Tuning a nanobody against an OmpA-like domain

The binder covers an exposed strand edge and the neighbouring helices of its target, an OmpA-like domain-containing protein from Burkholderiales. This surface mixes backbone groups available for hydrogen bonding with hydrophobic and charged side chains.

Target sequence: MIVVEGHADRLGSTAYNQTLSLQRADAVKAYLVTSGGFDPAKVTTAGKGETAPTTKPEDCQASLHQAALRLCLQPDRRVDVEVNGTR

Starting nanobody (VHH): QVQLQESGGGSVQAGGSLRLSCVASGSFSSINSIDWYRQAPGKQRELVAGITSGGRTNYGDFVKGRFTISRDNAKNTVYLQMDSLKPEDTAVYYCAAYLRRSGYSLTVYWGHGTQVTVSS

Predicted complex (target, then binder):
Amino acid sequence: MIVVEGHADRLGSTAYNQTLSLQRADAVKAYLVTSGGFDPAKVTTAGKGETAPTTKPEDCQASLHQAALRLCLQPDRRVDVEVNGTR
Amino acid sequence: QVQLQESGGGSVQAGGSLRLSCVASGSFSSINSIDWYRQAPGKQRELVAGITSGGRTNYGDFVKGRFTISRDNAKNTVYLQMDSLKPEDTAVYYCAAYLRRSGYSLTVYWGHGTQVTVSS
Repeated sequence: MIVVEGHADRLGSTAYNQTLSLQRADAVKAYLVTSGGFDPAKVTTAGKGETAPTTKPEDCQASLHQAALRLCLQPDRRVDVEVNGTR
Repeated sequence: QVQLQESGGGSVQAGGSLRLSCVASGSFSSINSIDWYRQAPGKQRELVAGITSGGRTNYGDFVKGRFTISRDNAKNTVYLQMDSLKPEDTAVYYCAAYLRRSGYSLTVYWGHGTQVTVSS
């Protein structure tokens, strides 16, 4: 069982980020199935929106210039894949 | 940590060309592959092309030899040369970096995207 979780940074609305995170997860699933040969029935996608960040608020403060803030939040624009299916 | 920045998008007439760039900084040598994806309004995000750290390339079926992916390790940059552009290539193009992590996990980092618009 493979679990594919999509994530977004906190910029943008909650509804937008939910959709975006699922779209990211679905794109990675398609890659795993097509290029990786995984059974699509064994791959589960989920969109987590901005609710599970890896960056800390104190490191990426809103007072940063917009371009610097976007660069700081890069680690939250991600998809996490767990291949062993322990979930 | 991987940082991704796309550039090179814009507007062009059908039959024209654009060159997209994805600059990856931080742990560039730990990246398993850097891929380009695209997403048009109302459509699923789809693979355009990918290139591994060893230089192996792959392309989406719709590319049909029109696009070429390459990498410049000295500049930590992956390029997508897009030739013979068609209106149906209009989309936001995203850079994605695939990193293998310990414990059988994989993380994919996504760029913010660059708009490509092809007029008929």

Every structure and outcome here reflects a computed view of the interface, and none comes from an experiment. Numbering runs sequentially along each chain and follows no antibody scheme. Swaps are always in the binder. Each design is built from and compared with the reference, the best design so far, which is initially the starting nanobody.

1. What does Leu106→Val + Thr107→Asp do in CDR3? Result: It is predicted to diminish binding sharply. In the reference, Leu106 pairs its backbone with target Val81 and rests against it, while Thr107 touches target Arg78 and hydrogen-bonds to target Asp80. The new design has no reliable placement. Repulsion between the new aspartate and Asp80 is plausible, though the shorter valine may contribute too.

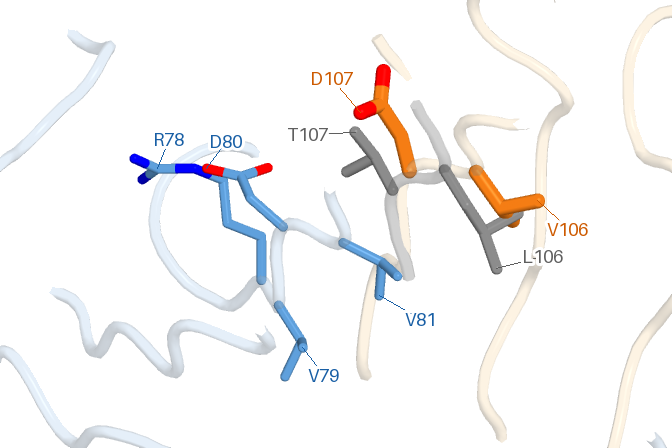
Leu106→Val + Thr107→Asp overlaid on the reference pose near target Arg78 to Val81, with old side chains gray, new ones orange and target residues blue. Each close-up shows one of several predicted models, with close polar atoms joined by dashes; a bond that most other predictions lack is treated as absent in the text.

2. How does Ser105→Pro + Tyr109→Glu fare in the same loop? Result: The pair is predicted to be very harmful. Ser105 only grazes target Val81 and Glu82, whereas Tyr109 lies against target Pro75 and Arg78. No dependable complex emerges, perhaps because proline distorts the pairing strand or glutamate cannot replace the ring's broad surface.

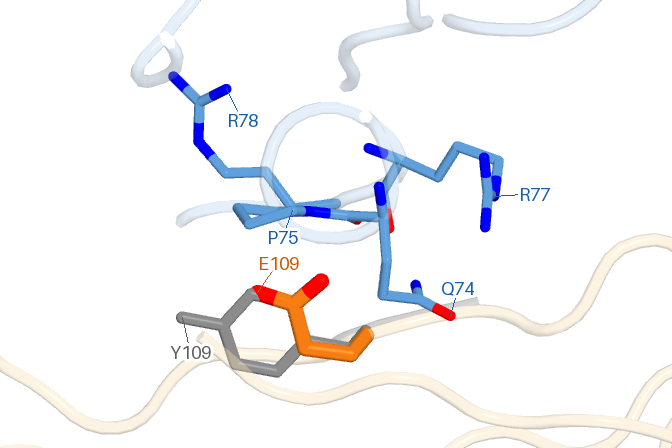
Tyr109→Glu overlaid on the reference pose beside target Pro75 and Arg78.

3. What about Asp35→Ser + Thr107→Phe, in CDR1 and CDR3? Result: This design is predicted to diminish binding greatly. Asp35 makes only glancing contact with target Tyr31. Phenylalanine lacks the hydroxyl that Thr107 offers target Asp80, which may help explain why the binder's position becomes uncertain.

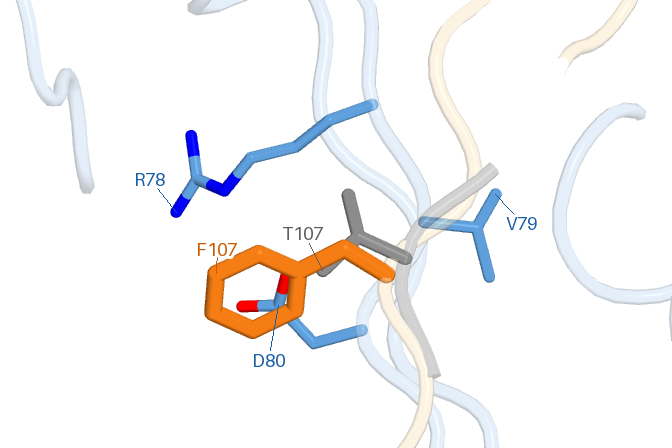
Thr107→Phe beside target Arg78, Val79 and Asp80.

4. What follows from Tyr104→Val + Thr107→Tyr in CDR3? Result: Together they are predicted to be very harmful. Tyr104 holds target Val83 through backbone hydrogen bonding, which valine could in principle keep, yet no trustworthy pose appears. A bulky ring at binder position 107 may fit poorly beside target Arg78 and Asp80.

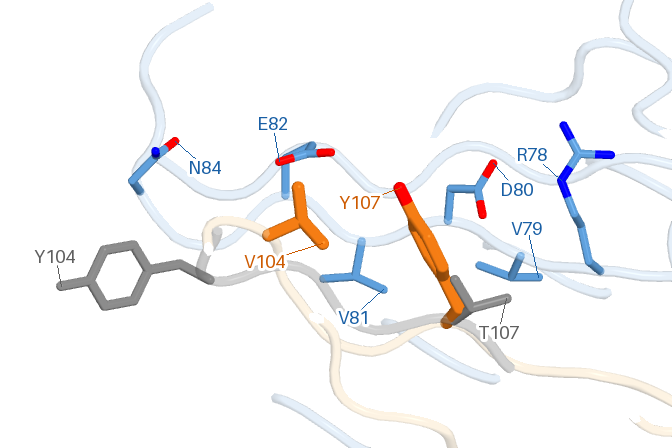
Tyr104→Val + Thr107→Tyr overlaid on the reference pose along target Arg78 to Glu82.

5. How does Asp35→Tyr + Leu106→Val compare? Result: It is predicted to diminish binding severely. A large ring replaces the small acid near target Tyr31, and the side chain against target Val81 shortens. The binder cannot be placed reliably. Val106 also appears in design 1, which casts suspicion on it without isolating it.

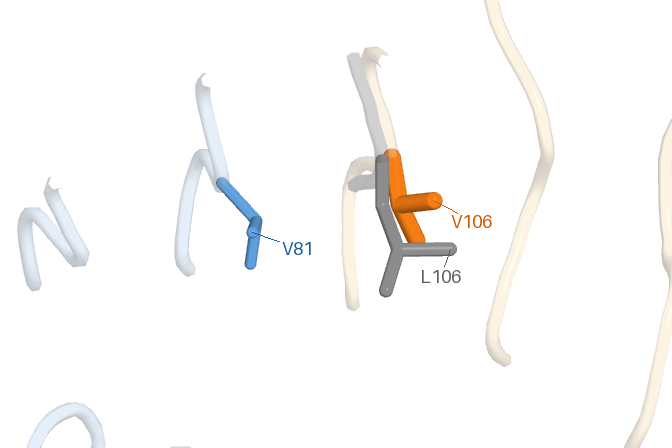
Leu106→Val next to target Val81.

6. What happens with Tyr98→Pro + Tyr109→Asn in CDR3? Result: These swaps are predicted to be highly harmful. They remove one ring from target Tyr31 and another from target Pro75 and Arg78, and the pose becomes uncertain. Lost packing or proline's backbone restriction could be responsible.

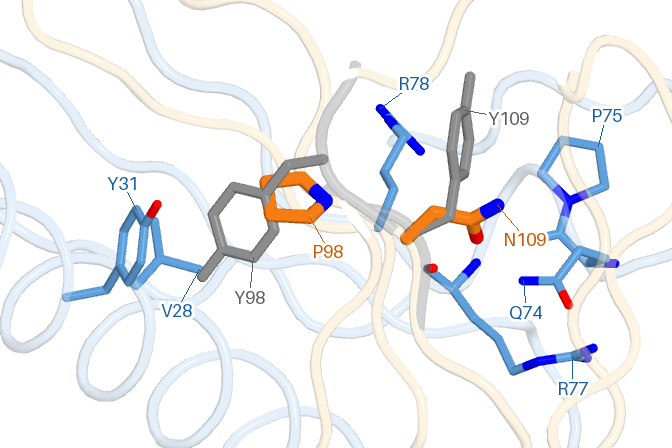
Tyr98→Pro + Tyr109→Asn overlaid on the reference pose near target Tyr31, Pro75 and Arg78.

7. What does Tyr98→Leu + Ser105→Arg do in CDR3? Result: It is predicted to boost binding and becomes the reference. Arg105 settles against target Glu82, which serine scarcely reaches, while Leu98 makes less contact with target Tyr31 than tyrosine does. Binder Trp110 gains a hydrogen bond involving backbone with target Arg77 but leaves target Ala27. A long positive side chain beside an acid is a plausible source of the gain, though neither swap is tested alone.

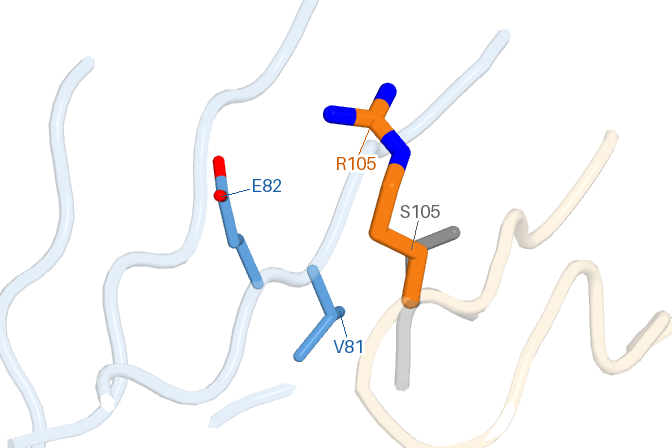
Ser105→Arg beside target Val81 and Glu82.

8. How does Asp35→Phe + Leu98→Ile fare? Result: The combination is predicted to be harmful. Phe35 now leans on target Tyr31, but Ile98 has no lasting target contact. Nearby interactions rearrange: binder Tyr37 and Trp110 gain contact with target Ala27, binder Arg45 loses it, and binder Gln39 drops its hydrogen bond to target Gln23. The added ring apparently does not offset the losses.

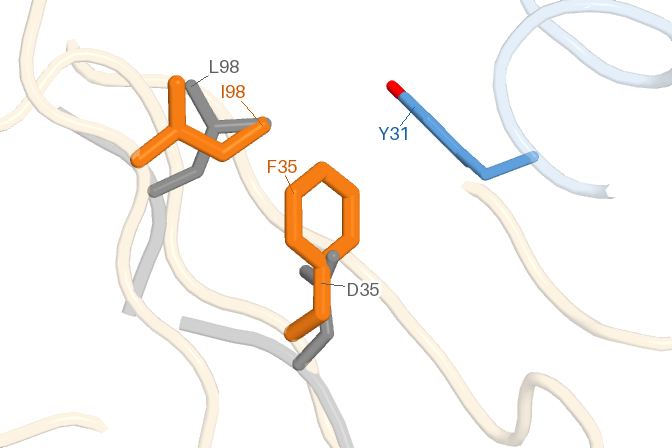
Asp35→Phe + Leu98→Ile around target Tyr31.

9. What about Ser30→Asp + Arg105→Thr, in CDR1 and CDR3? Result: This design is predicted to diminish binding sharply. Binder position 30 makes no steady target contact before or after. Thr105 still touches target Glu82, so the contacts alone do not explain the drop. Losing a positive charge and adding a negative one may matter.

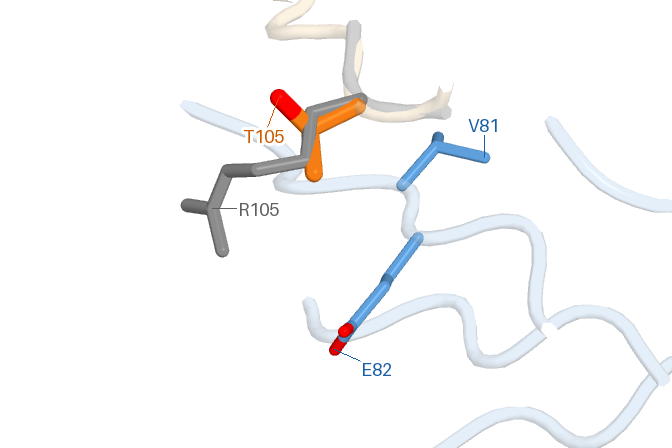
Arg105→Thr beside target Val81 and Glu82.

10. What follows from Asp35→Asn + Tyr104→Asn? Result: The pair is predicted to be helpful, and both swaps join the reference. Asn35 sits more firmly against target Tyr31, as does binder Leu98. Asn104 keeps the backbone pairing with target Val83 and adds packing there, although binder Gln39 loses its bond to target Gln23. A neutral amide may suit the Tyr31 ring better than an acid, but either swap could supply the gain.

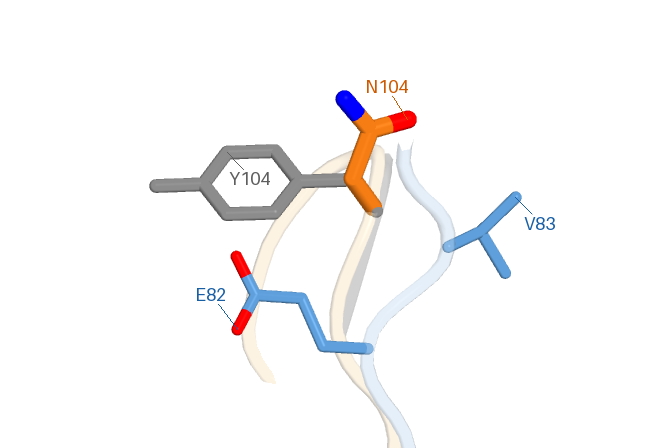
Tyr104→Asn beside target Glu82 and Val83.

11. How does Leu98→His + Asn104→Thr compare? Result: It is predicted to boost binding and takes over as the reference. His98 maintains contact with target Tyr31. Thr104 retains backbone pairing with target Val83 without the extra packing, and binder Trp110 loses touch with target Ala27. These contacts do not explain the gain, though histidine's small polar ring may complement Tyr31.

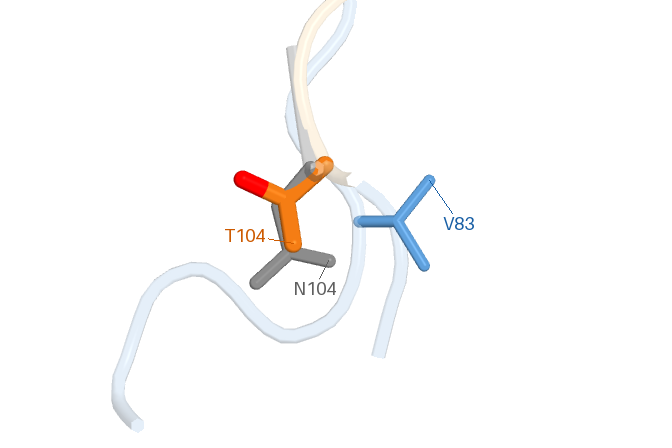
Asn104→Thr next to target Val83.

12. What happens with Ser33→Thr + Tyr109→Gly, in CDR1 and CDR3? Result: These swaps are predicted to be very harmful. Ser33 merely brushes target Tyr31, while glycine removes the whole side chain covering target Pro75 and Arg78. That loss, with added backbone flexibility, seems the likelier reason that no reliable pose is found.

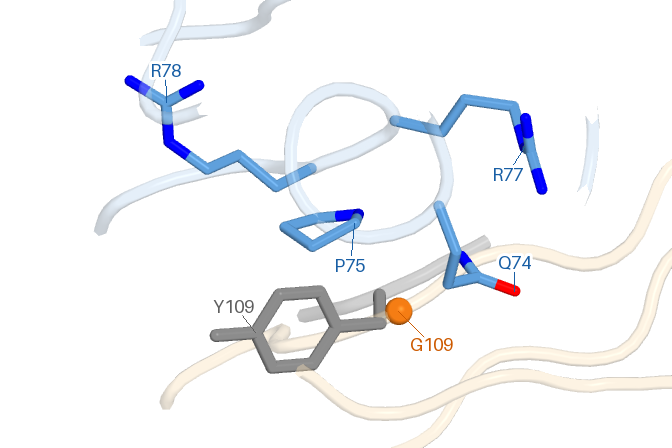
Tyr109→Gly overlaid on the reference pose beside target Pro75 and Arg78.

13. What does Asn35→Phe + His98→Ile do? Result: It is predicted to diminish binding greatly. Both new residues still lie against target Tyr31, and binder Trp110 regains target Ala27, so the contacts offer no clear cause. The same two residues fare poorly in design 8, suggesting that more hydrophobic surface here is not enough.

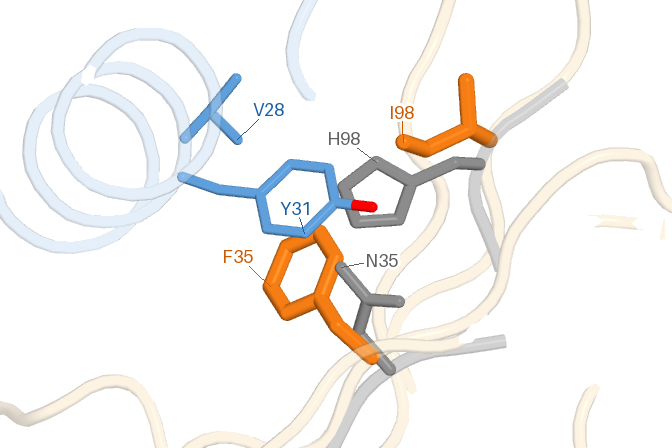
Asn35→Phe + His98→Ile near target Val28 and Tyr31.

14. How does Leu106→Asn + Thr107→Tyr fare? Result: This design is predicted to be severely harmful. A polar amide replaces the leucine against target Val81, and a large ring replaces the threonine bonded to target Asp80. The binder has no dependable placement, and either mismatch could disrupt the strand pairing.

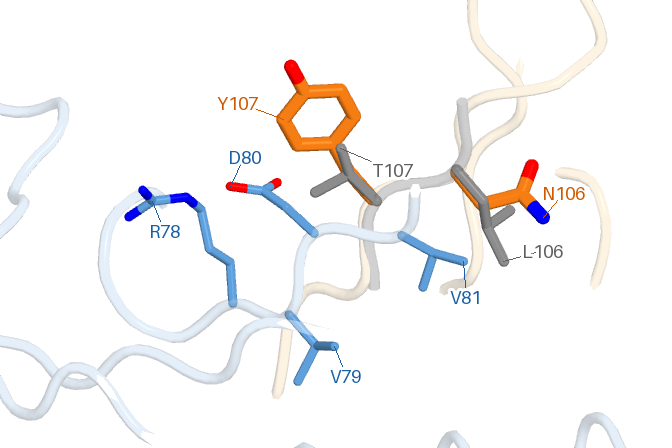
Leu106→Asn + Thr107→Tyr overlaid on the reference pose along target Arg78 to Val81.

15. What about Arg105→Met + Val108→Leu in CDR3? Result: Together they are predicted to diminish binding sharply. Met105 touches target Asp80 in place of Glu82. Like valine, Leu108 meets target Val28 and pairs with the backbone of target Val79, but binder Leu106 loses its packing against target Val81. The missing charge, or crowding by the larger leucine, may be the cause.

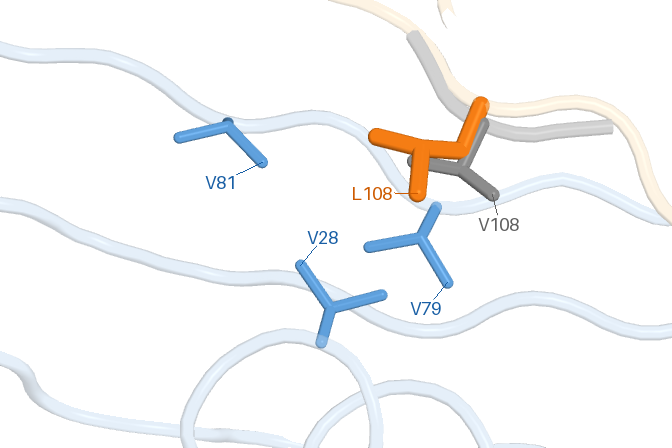
Val108→Leu among target Val28, Val79 and Val81.

16. What follows from Thr104→Asn + Val108→Ile? Result: The pair is predicted to be harmless, with no clear gain, so the reference stays. Ile108 preserves valine's contacts with target Val28 and Val79. Asn104 adds packing and a hydrogen bond at target Val83, while binder His112 gains a bond to target Arg70 and binder Trp110 loses packing with target Arg77. Extra contacts need not improve a design.

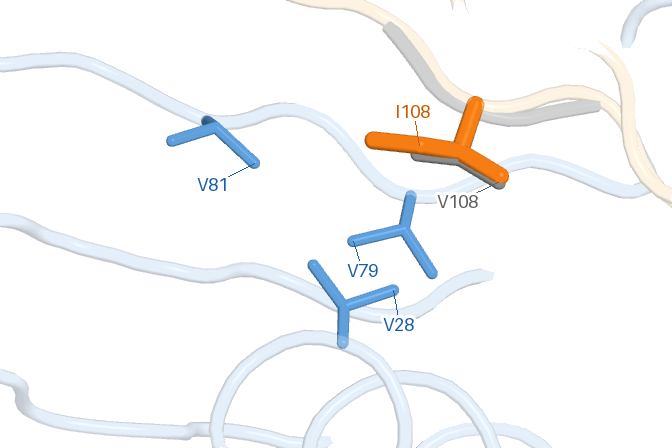
Val108→Ile among target Val28, Val79 and Val81.

17. How does Val108→Leu + Tyr109→Ile compare? Result: It is predicted to be very harmful. Leu108 keeps the contacts with target Val28 and Val79, but Ile109 touches target Gln74 instead of Pro75 and Arg78. Binder Arg105 also parts from target Glu82. A branched chain may be a poor substitute for the flat ring, though Leu108 could share the blame.

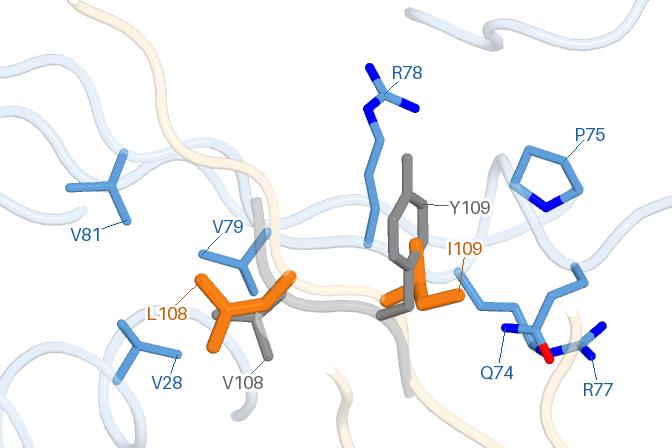
Val108→Leu + Tyr109→Ile near target Val28, Gln74, Pro75, Arg78 and Val79.

18. What happens with Arg105→Tyr + Tyr109→Met? Result: This design is predicted to diminish binding greatly. Tyr105 gives up target Glu82 and only skims target Val81, while Met109 finds no steady partner. The pose shifts, separating binder Gln3 from target Leu71 and binder Asn58 from target Ser35. The replaced side chains may help hold the binder in position.

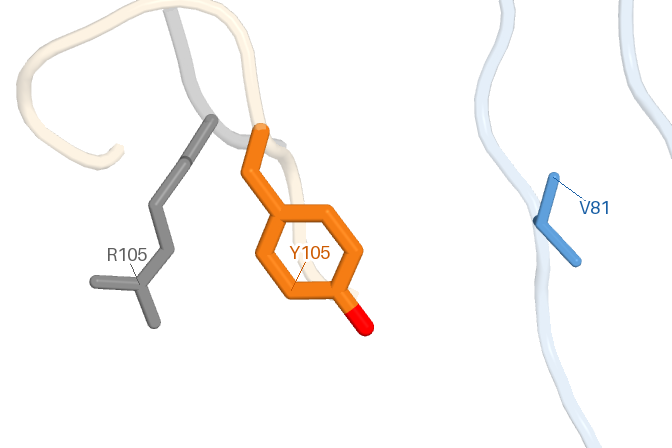
Arg105→Tyr near target Val81, with the reference binder overlaid on the new pose.

19. What does Arg105→Tyr + Leu106→Ile do? Result: These swaps are predicted to be highly harmful. Tyr105 trades contact with target Glu82 for packing and a hydrogen bond at target Asp80. Ile106 keeps backbone pairing with target Val81 but loses the packing. The new bond apparently cannot make up for arginine's charge, leucine's shape, or both.

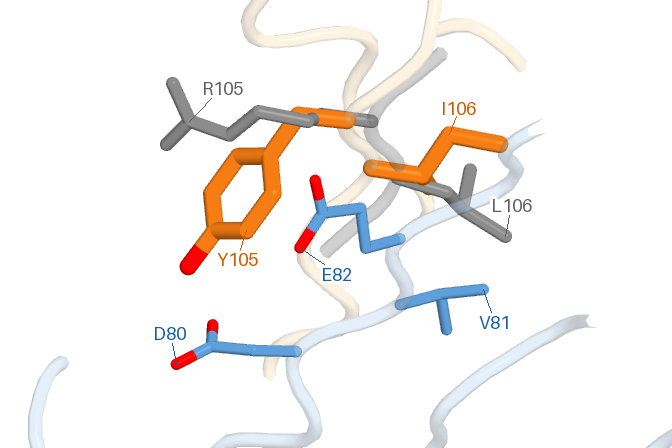
Arg105→Tyr + Leu106→Ile beside target Asp80, Val81 and Glu82.

The best overall is design 11, which differs from the start by Asp35→Asn + Tyr98→His + Tyr104→Thr + Ser105→Arg. Together these swaps are predicted to boost binding greatly, and the interface is modelled with confidence.

Final sequence: QVQLQESGGGSVQAGGSLRLSCVASGSFSSINSINWYRQAPGKQRELVAGITSGGRTNYGDFVKGRFTISRDNAKNTVYLQMDSLKPEDTAVYYCAAHLRRSGTRLTVYWGHGTQVTVSS

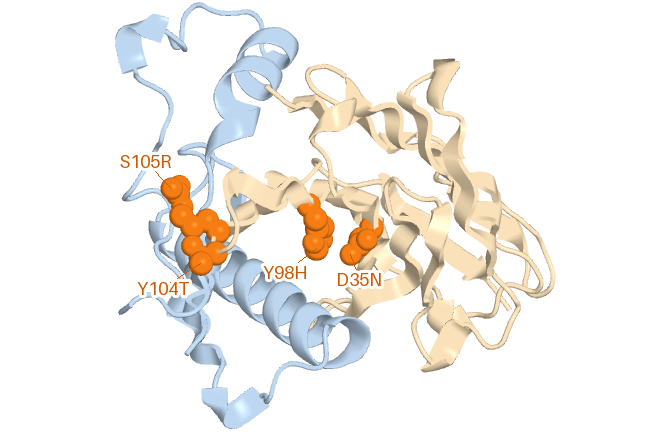
The whole final complex, with the target pale blue, the binder pale orange and side chains that differ from the start as orange spheres.

What does this target want from a binder? The predictions favor a strand, running from CDR3 into framework Trp110, that pairs with the backbone of target Arg77, Val79, Val81 and Val83. Along it, they favor positive Arg105 beside target Glu82, hydrophobic Leu106 against target Val81, and small, hydroxyl-bearing Thr107 at target Asp80. Valine or isoleucine at binder position 108 suits target Val28, and aromatic Tyr109 covers target Pro75 and Arg78. Binder position 104 works mainly through its backbone and accepts threonine or asparagine. On the helix, the favored partners for target Tyr31 are the polar Asn35 and His98.

The predictions disfavor designs with rings or an acid at binder position 107, leucine at 108, proline at 98 or 105, or Phe35 with Ile98, as well as those that replace Arg105, Leu106 or Tyr109. Because every design makes two swaps at once, these preferences for individual positions remain inferences.